The surface that the binder covered on UPF0303 protein AMIS_41730 was formed by helices, loops and a short stretch of strand. A tryptophan, a lysine and a histidine lay there among other polar residues, and loop prolines offered nonpolar patches.

Target sequence: MSDDDLIKKIESDEQRLVFREFDEDTAWELGSLLVRLARESRLPVAIDIRRGQQQLFHAALPGATAENDSWIERKVRVVQRFDASSYLVGRRLAAKGQTLGAELGVDPALFAAHGGAFPVRVTGAGTIGVVTVSGLPQADDHALVVRALETLIS

Starting minibinder, 92 residues: MNLDEAFARFTDGELDQILAAFEEFLADPNGDRAELLARLREIADFAPAGRAQLDDIIDSLRETNDYRIFRDFVRELARRLRAFRRERRRRQ

Predicted starting complex, target first:
Amino acid sequence: MSDDDLIKKIESDEQRLVFREFDEDTAWELGSLLVRLARESRLPVAIDIRRGQQQLFHAALPGATAENDSWIERKVRVVQRFDASSYLVGRRLAAKGQTLGAELGVDPALFAAHGGAFPVRVTGAGTIGVVTVSGLPQADDHALVVRALETLIS
Amino acid sequence: MNLDEAFARFTDGELDQILAAFEEFLADPNGDRAELLARLREIADFAPAGRAQLDDIIDSLRETNDYRIFRDFVRELARRLRAFRRERRRRQ
């Protein structure tokens, strides 16, 4: 699969993985599902769901560390800034041979264009939050989030 | 991630350096993760065409806290790089 094919797949996923509604109960369901999926394989991840600055769900599974919380913040900032998953932004930059920096108007110490954060989108409202996983190689962080969203939204 | 497209950004010499870093880490059952990451950063600093792709791999390794998962990921990266090098030589 080429970089172009991967980017198109991620774009397609972001267009289709949209909630009809999203509130504190939905955040609990999504977070609990992520915990269940991660525990099945004993994945050492941190999981975070937020709406703006409001944390709606956060879990640290065995093996996750404070550094994963820092990764989460940096990934969330990418979703909030670019209105795209941190994986999609990262794949687009990699295809151009670029990294985040001053030419994109960001401090690279505060942002991580690195898979694992995904926009929480609601029909008619757009992006209202971010769901994030950190602790695995980035493609696996991203895939875990997508798997949970596909399960809940389908 | 499409590792073949990432690896294609590097010269044969640069790929040899990256593979050697992975293999040296794997040859030591207690390989030092920080030492591996430092070697990869040095290679990235002198490989401008592939720098973004190698930085991306470095960040993916840095985010991976569990030593066993880290080690498994390095093993897979090395396997993929060896396969890429074989295929590139066949086409040359």

Every structure and binding effect described here was predicted by computation, not measured.

The binder met this surface with its N-terminal end, helix 4, the following loop and helix 5. Each trial edited the current lead, which at first was the starting design.

Trial 1 put serine in place of Arg9 in helix 1 and threonine in place of Asp59 in helix 4. Predicted binding was much weaker. Position 9 lost its hydrogen bond to the backbone of target Ala95, while Thr59 still lay against target Trp71 and also reached His114. Losing that bond or the aspartate's charge may have mattered, but the edits were not separated.

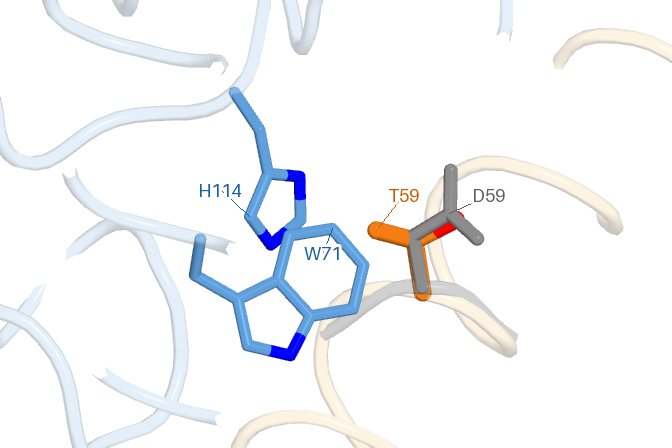
Threonine in place of Asp59 beside target Trp71 and His114, with the old side chain gray, the new one orange and target residues blue. Throughout, dashed lines are the polar contacts of just the one model drawn; the discussion ignores those that don't recur across predictions.

Trial 2 combined glutamate in place of both Gln53 and Arg62, tyrosine in place of Glu63 and threonine in place of Asn65. Predicted affinity fell sharply, and the variant could not be placed reliably. In the current lead, Glu63 of helix 4 made a salt bridge with target Lys75 and hydrogen bonds to His114, Ser134 and the Gly135 backbone. A bulky, neutral ring probably suited that polar site poorly, and Glu62 may have repelled target Glu67, the arginine's former partner.

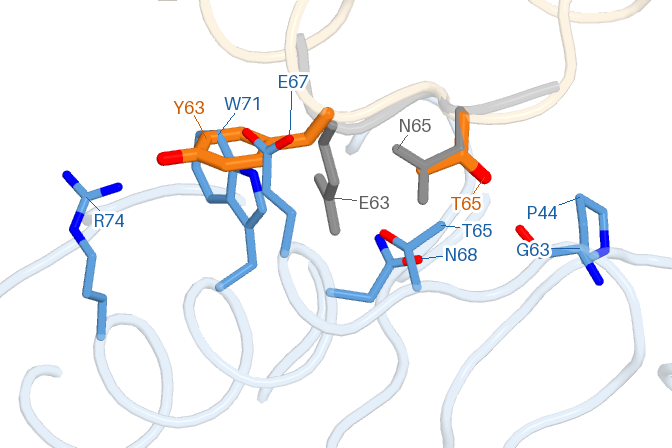
Tyrosine in place of Glu63 and threonine in place of Asn65, laid onto the earlier pose near target Thr65, Asn68 and Trp71.

With glutamate in place of Asp59 and proline in place of Glu63, trial 3 was predicted to bind far worse. No dependable pose emerged. Both original residues had rested on target Trp71. Proline offered no charge for target Lys75 and, lacking a backbone NH, may also have distorted the end of helix 4.

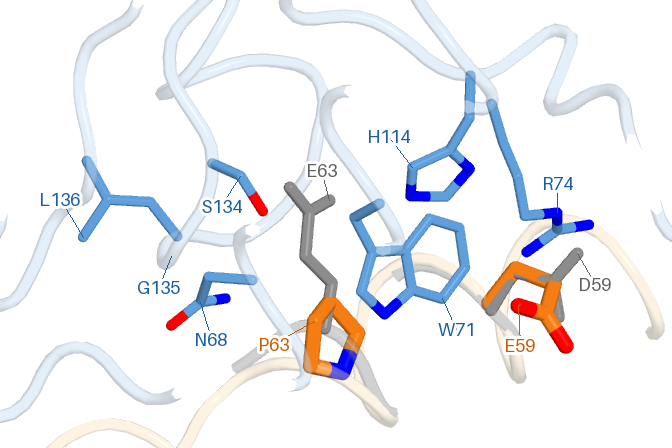
Proline in place of Glu63 and glutamate in place of Asp59, overlaid on the earlier pose near target Trp71, His114 and Ser134.

Trial 4 introduced threonine in place of both Arg9 and Ser60, aspartate in place of Glu63 and valine in place of Thr64. The set was expected to hurt greatly, and the binder's position became uncertain. Ser60 had hydrogen-bonded to the backbone of target Gln138, and binder Thr64 had touched target Pro137. Shortening the acid at 63 while altering its neighbours plausibly disturbed this whole stretch.

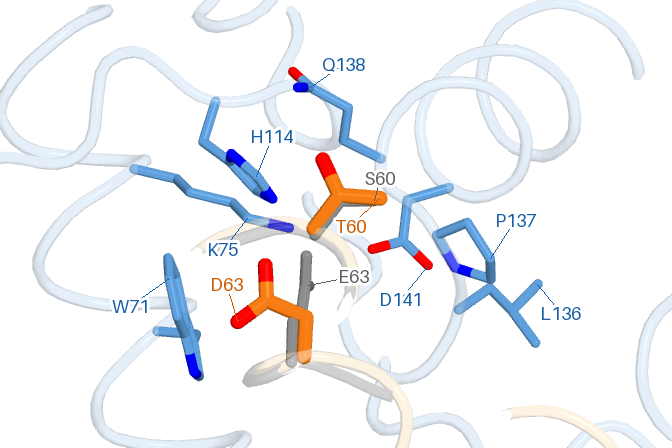
Aspartate in place of Glu63 and threonine in place of Ser60, laid onto the earlier pose near target Lys75, Pro137 and Gln138.

Glutamine in place of Arg62 and lysine in place of Glu63 made predicted binding far weaker in trial 5. The complex had no trustworthy arrangement. The edits removed the charges that had paired with target Glu67 and Lys75, and the new lysine would probably have been repelled by the latter.

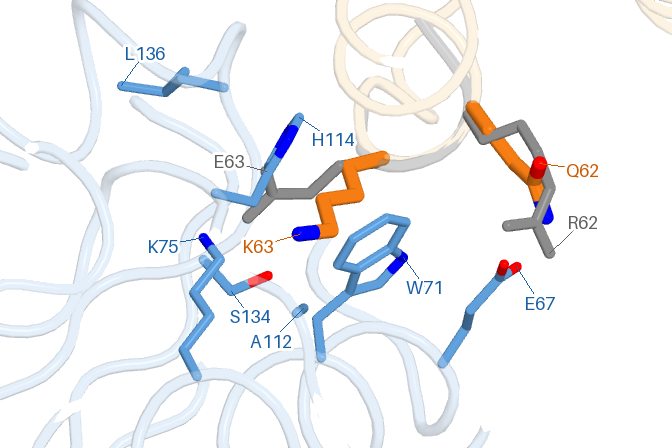
Lysine in place of Glu63 and glutamine in place of Arg62, overlaid on the earlier pose near target Glu67 and Lys75.

Trial 6 used asparagine in place of Ala52, tyrosine in place of both Ser60 and Glu63, and serine in place of Ile69. Predicted affinity fell steeply, with the pose left unresolved. Ala52 had lain against target Gly97 and Gln98, and binder Ile69 against target Pro44. The tyrosines may have crowded helix 4's contact face, besides removing the charge at 63.

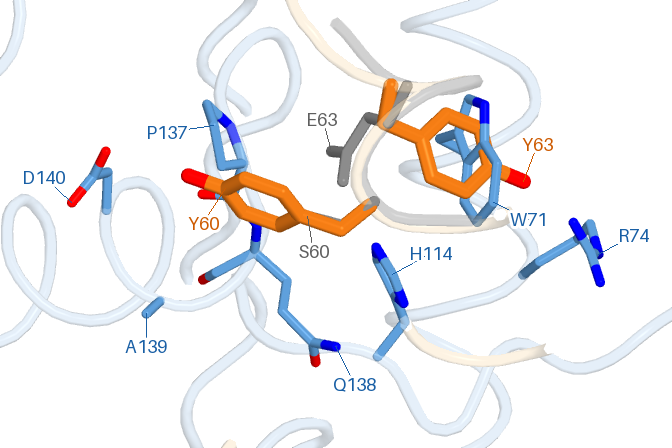
Tyrosine in place of both Glu63 and Ser60, laid onto the earlier pose near target Trp71, His114 and Gln138.

In trial 7, serine in place of both Glu63 and Asn65 was expected to hurt badly. The new contacts could not be established. Asn65, in the binder's loop, had touched target Thr65 and hydrogen-bonded to Asn68. Serine was unlikely to crowd anything, which suggested that lost reach and charge were enough to do harm.

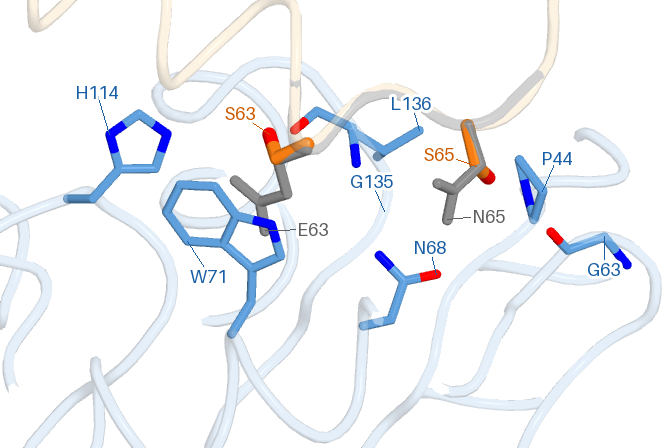
Serine in place of both Glu63 and Asn65, overlaid on the earlier pose near target Asn68, Trp71 and Gly135.

Trial 8 paired glutamine in place of Asn2 with aspartate in place of Glu63, and was predicted to bind much worse. Gln2 touched target Leu6 instead of Ser2. Binder Asp63 kept the salt bridge to target Lys75 and the bonds to Ser134 and Gly135, but lost those to His114 and Asn68. Charge alone seemed insufficient without glutamate's extra methylene, although the edit at position 2 may have contributed.

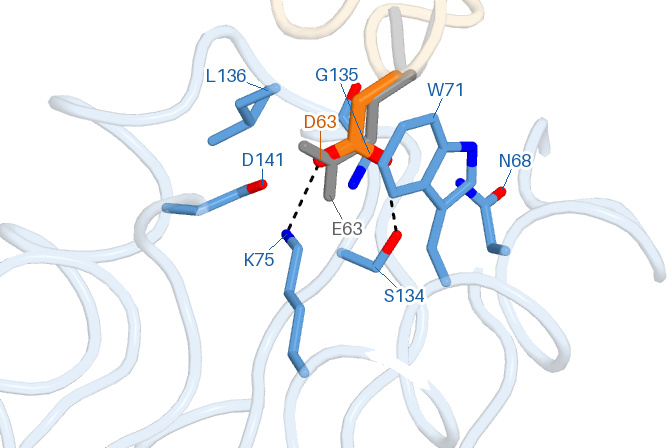
Aspartate in place of Glu63 among target Asn68, Lys75, Ser134 and Gly135.

Trial 9 put glutamine in place of Ser60 and leucine in place of Phe73 in helix 5. Predicted affinity fell a long way. Both new side chains touched target Pro137, but the hydrogen bond from position 60 to the target's Gln138 backbone vanished, as did bonds at the binder's N-terminus. Glutamine may have been too long, or leucine a poorer partner for proline than a flat aromatic ring.

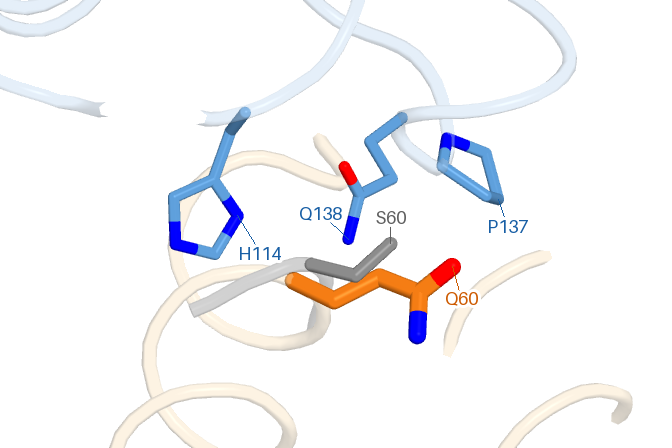
Glutamine in place of Ser60 beside target His114, Pro137 and Gln138.

Trial 10 brought asparagine in place of Asp59, arginine in place of Glu63, tyrosine in place of Asn65 and valine in place of Phe73. Predicted binding was far weaker, and no clear placement was found. Arginine reversed the charge that had faced target Lys75, a likely cause, though the other edits also changed residues that had met target Trp71, Asn68 and Pro137.

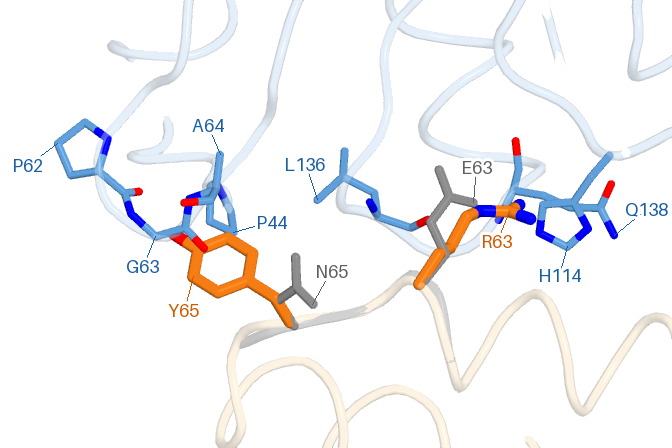
Arginine in place of Glu63 and tyrosine in place of Asn65, laid onto the earlier pose near target Pro44, His114 and Leu136.

With tyrosine in place of Arg9 and aspartate in place of Ser60, trial 11 was predicted to bind better. Tyr9 gave up the backbone bond to target Ala95 and only grazed that helix. Binder Asp60 kept the bond to the target's Gln138 backbone, added one to His114 and nestled against Pro137 and Gln138. A short carboxylate able to accept hydrogen bonds from both partners seemed the likelier source of the gain, though it was not tried alone. Both edits were carried forward in the current lead.

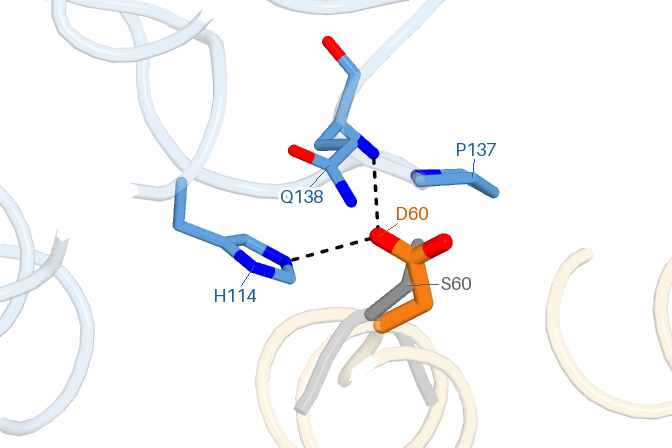
Aspartate in place of Ser60 beside target His114, Pro137 and Gln138.

Trial 12 tried isoleucine in place of both Met1 and Ala52, tryptophan in place of Tyr9 and glutamate in place of Asp59. Predicted affinity was about the same. Ile1 added contact with target Arg91, binder Trp9 and Ile52 settled on the target loop around Gly97, and binder Glu59 stayed on target Trp71. Binder Arg62, however, left that tryptophan. The added nonpolar bulk brought no evident net benefit, and the edits were dropped.

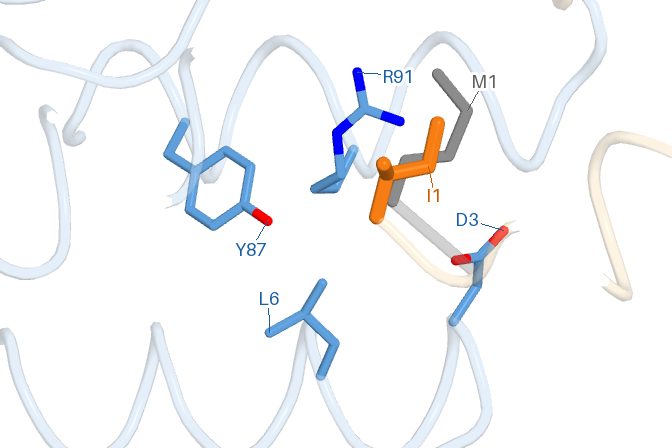
Isoleucine in place of Met1 near target Tyr87 and Arg91.

Glutamine in place of Met1 and glutamate in place of Arg75 left predicted binding essentially unchanged in trial 13. Position 1 lost its backbone bond to target Tyr87 and only brushed the target's Met1 and Ala139. Binder position 75, in helix 5, had no lasting contact with either charge, which may explain the indifference. The current lead stayed as it was.

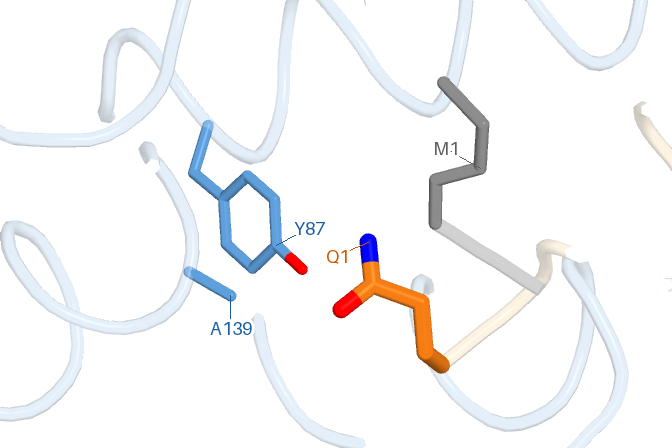
Glutamine in place of Met1 near target Tyr87 and Ala139, with the old binder laid onto the new pose.

Trial 14 put methionine in place of Asp66 and aspartate in place of Phe73, a pair expected to hurt severely. Loop position 66 still rested on target Pro44, but binder Asp73 hardly reached target Pro137, and binder Asp60 lost its bond to target His114. Trading an aromatic ring for a small charged group beside a nonpolar proline was the more plausible cause.

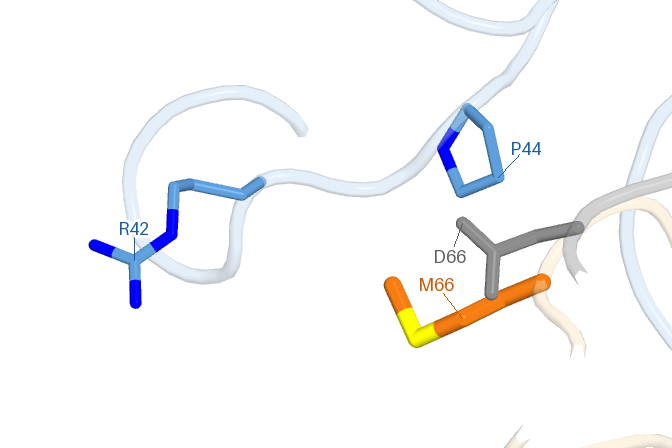
Methionine in place of Asp66 near target Arg42 and Pro44.

In trial 15, alanine in place of Asn2 and histidine in place of Ile69 made little difference to predicted affinity. Ala2 lost the hydrogen bonds to target Met1 and Asp3, while binder His69 lay on target Pro44 as isoleucine had. The terminal bonds thus appeared dispensable, and position 69 seemed to tolerate a polar ring. Neither edit was kept.

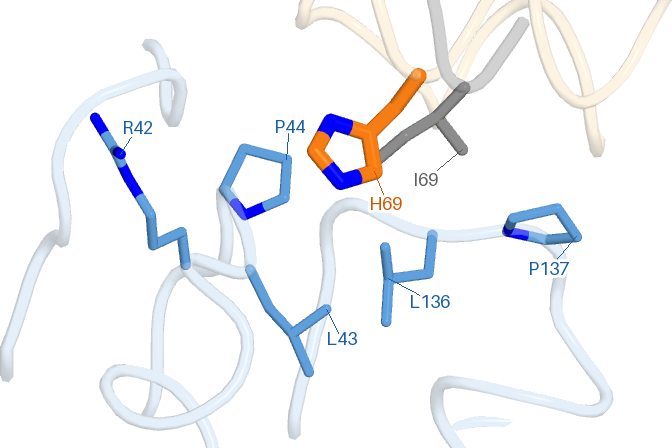
Histidine in place of Ile69 near target Pro44, Leu136 and Pro137.

Trial 16 combined methionine in place of Asn2 with histidine in place of Glu63. Predicted binding was weaker. Met2 traded hydrogen bonds for packing against target Asp3, Leu6 and Arg91. Binder His63 hydrogen-bonded to target Lys75, Ser134, Asp141 and nearby backbone, but made no salt bridge. Even this rich network apparently could not replace the charge pairing, though Met2 may have shared the cost.

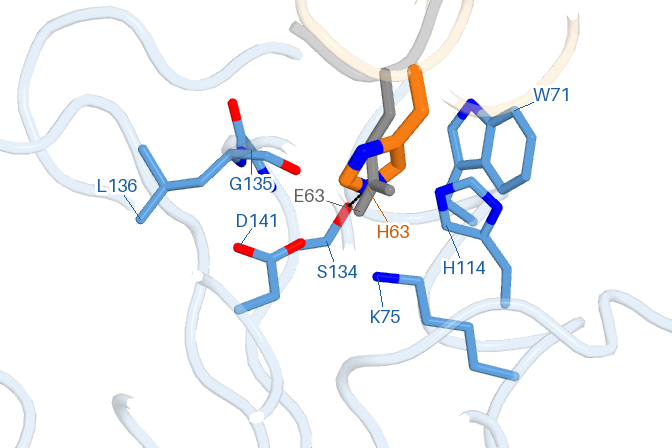
Histidine in place of Glu63 among target Trp71, Lys75, Ser134 and Asp141.

Trial 17 introduced glutamine in place of Met1, phenylalanine in place of Leu3 and glutamate in place of both Phe46 and Arg80. Predicted affinity rose. Gln1 lost the backbone bond to target Tyr87 and merely skimmed the surface, while positions 3, 46 and 80 had no stable target contact before or after. Binder Asp60 gained packing against target His114, but the contacts did not clearly explain the result. All four edits passed into the current lead.

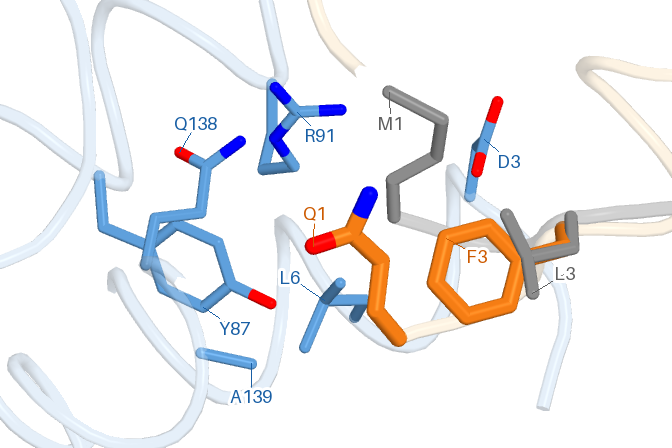
Glutamine in place of Met1 and phenylalanine in place of Leu3, with target Leu6, Tyr87 and Arg91.

With glutamate in place of Ala52 and isoleucine in place of Phe73, trial 18 was predicted to bind far worse. Glu52 pressed on target Thr99, which alanine had only grazed, and neighbouring binder Gln53 lost its bond to the target's Ala94 backbone. Binder Ile73 still touched target Pro137, so either the missing aromatic face or the disturbance around position 52 could have been responsible.

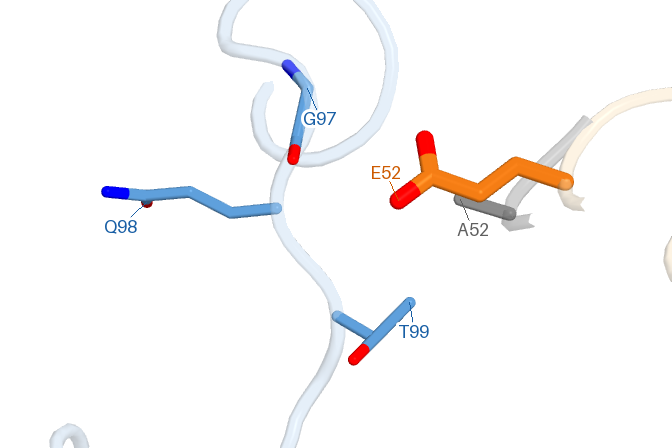
Glutamate in place of Ala52 beside target Gly97, Gln98 and Thr99.

The best design overall came from trial 17 and was predicted to bind far better than the start. It carried Gln1, Phe3, Tyr9, Glu46, Asp60 and Glu80.

Final sequence: QNFDEAFAYFTDGELDQILAAFEEFLADPNGDRAELLARLREIADEAPAGRAQLDDIIDDLRETNDYRIFRDFVRELARELRAFRRERRRRQ

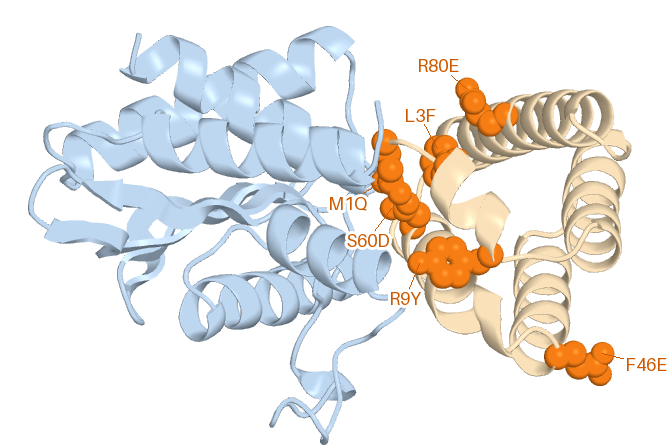
The whole final complex, with the target pale blue, the binder pale orange and side chains that differ from the start as orange spheres.

The predictions favored an interface built on acidic residues in binder helix 4. Glutamate at 63 reached target Lys75, Ser134 and Gly135, and every variant that replaced it was predicted to bind worse, although each carried other edits too. At 60, a short hydrogen-bond acceptor, apparently best as aspartate, suited target His114 and the Gln138 backbone. Binder Asp56, never edited, paired with target Arg91, while binder Asp59 and Arg62 lay on target Trp71. Beyond that helix, the favored design kept Asn65 bonded to target Asn68, a sizeable side chain at 69 on target Pro44 and an aromatic ring at 73 on target Pro137. The binder's N-terminus seemed comparatively tolerant. The predictions argued against shortening, neutralizing or reversing the acid at 63, putting long or bulky residues at 60, and exchanging the ring at 73 for an aliphatic or acidic side chain.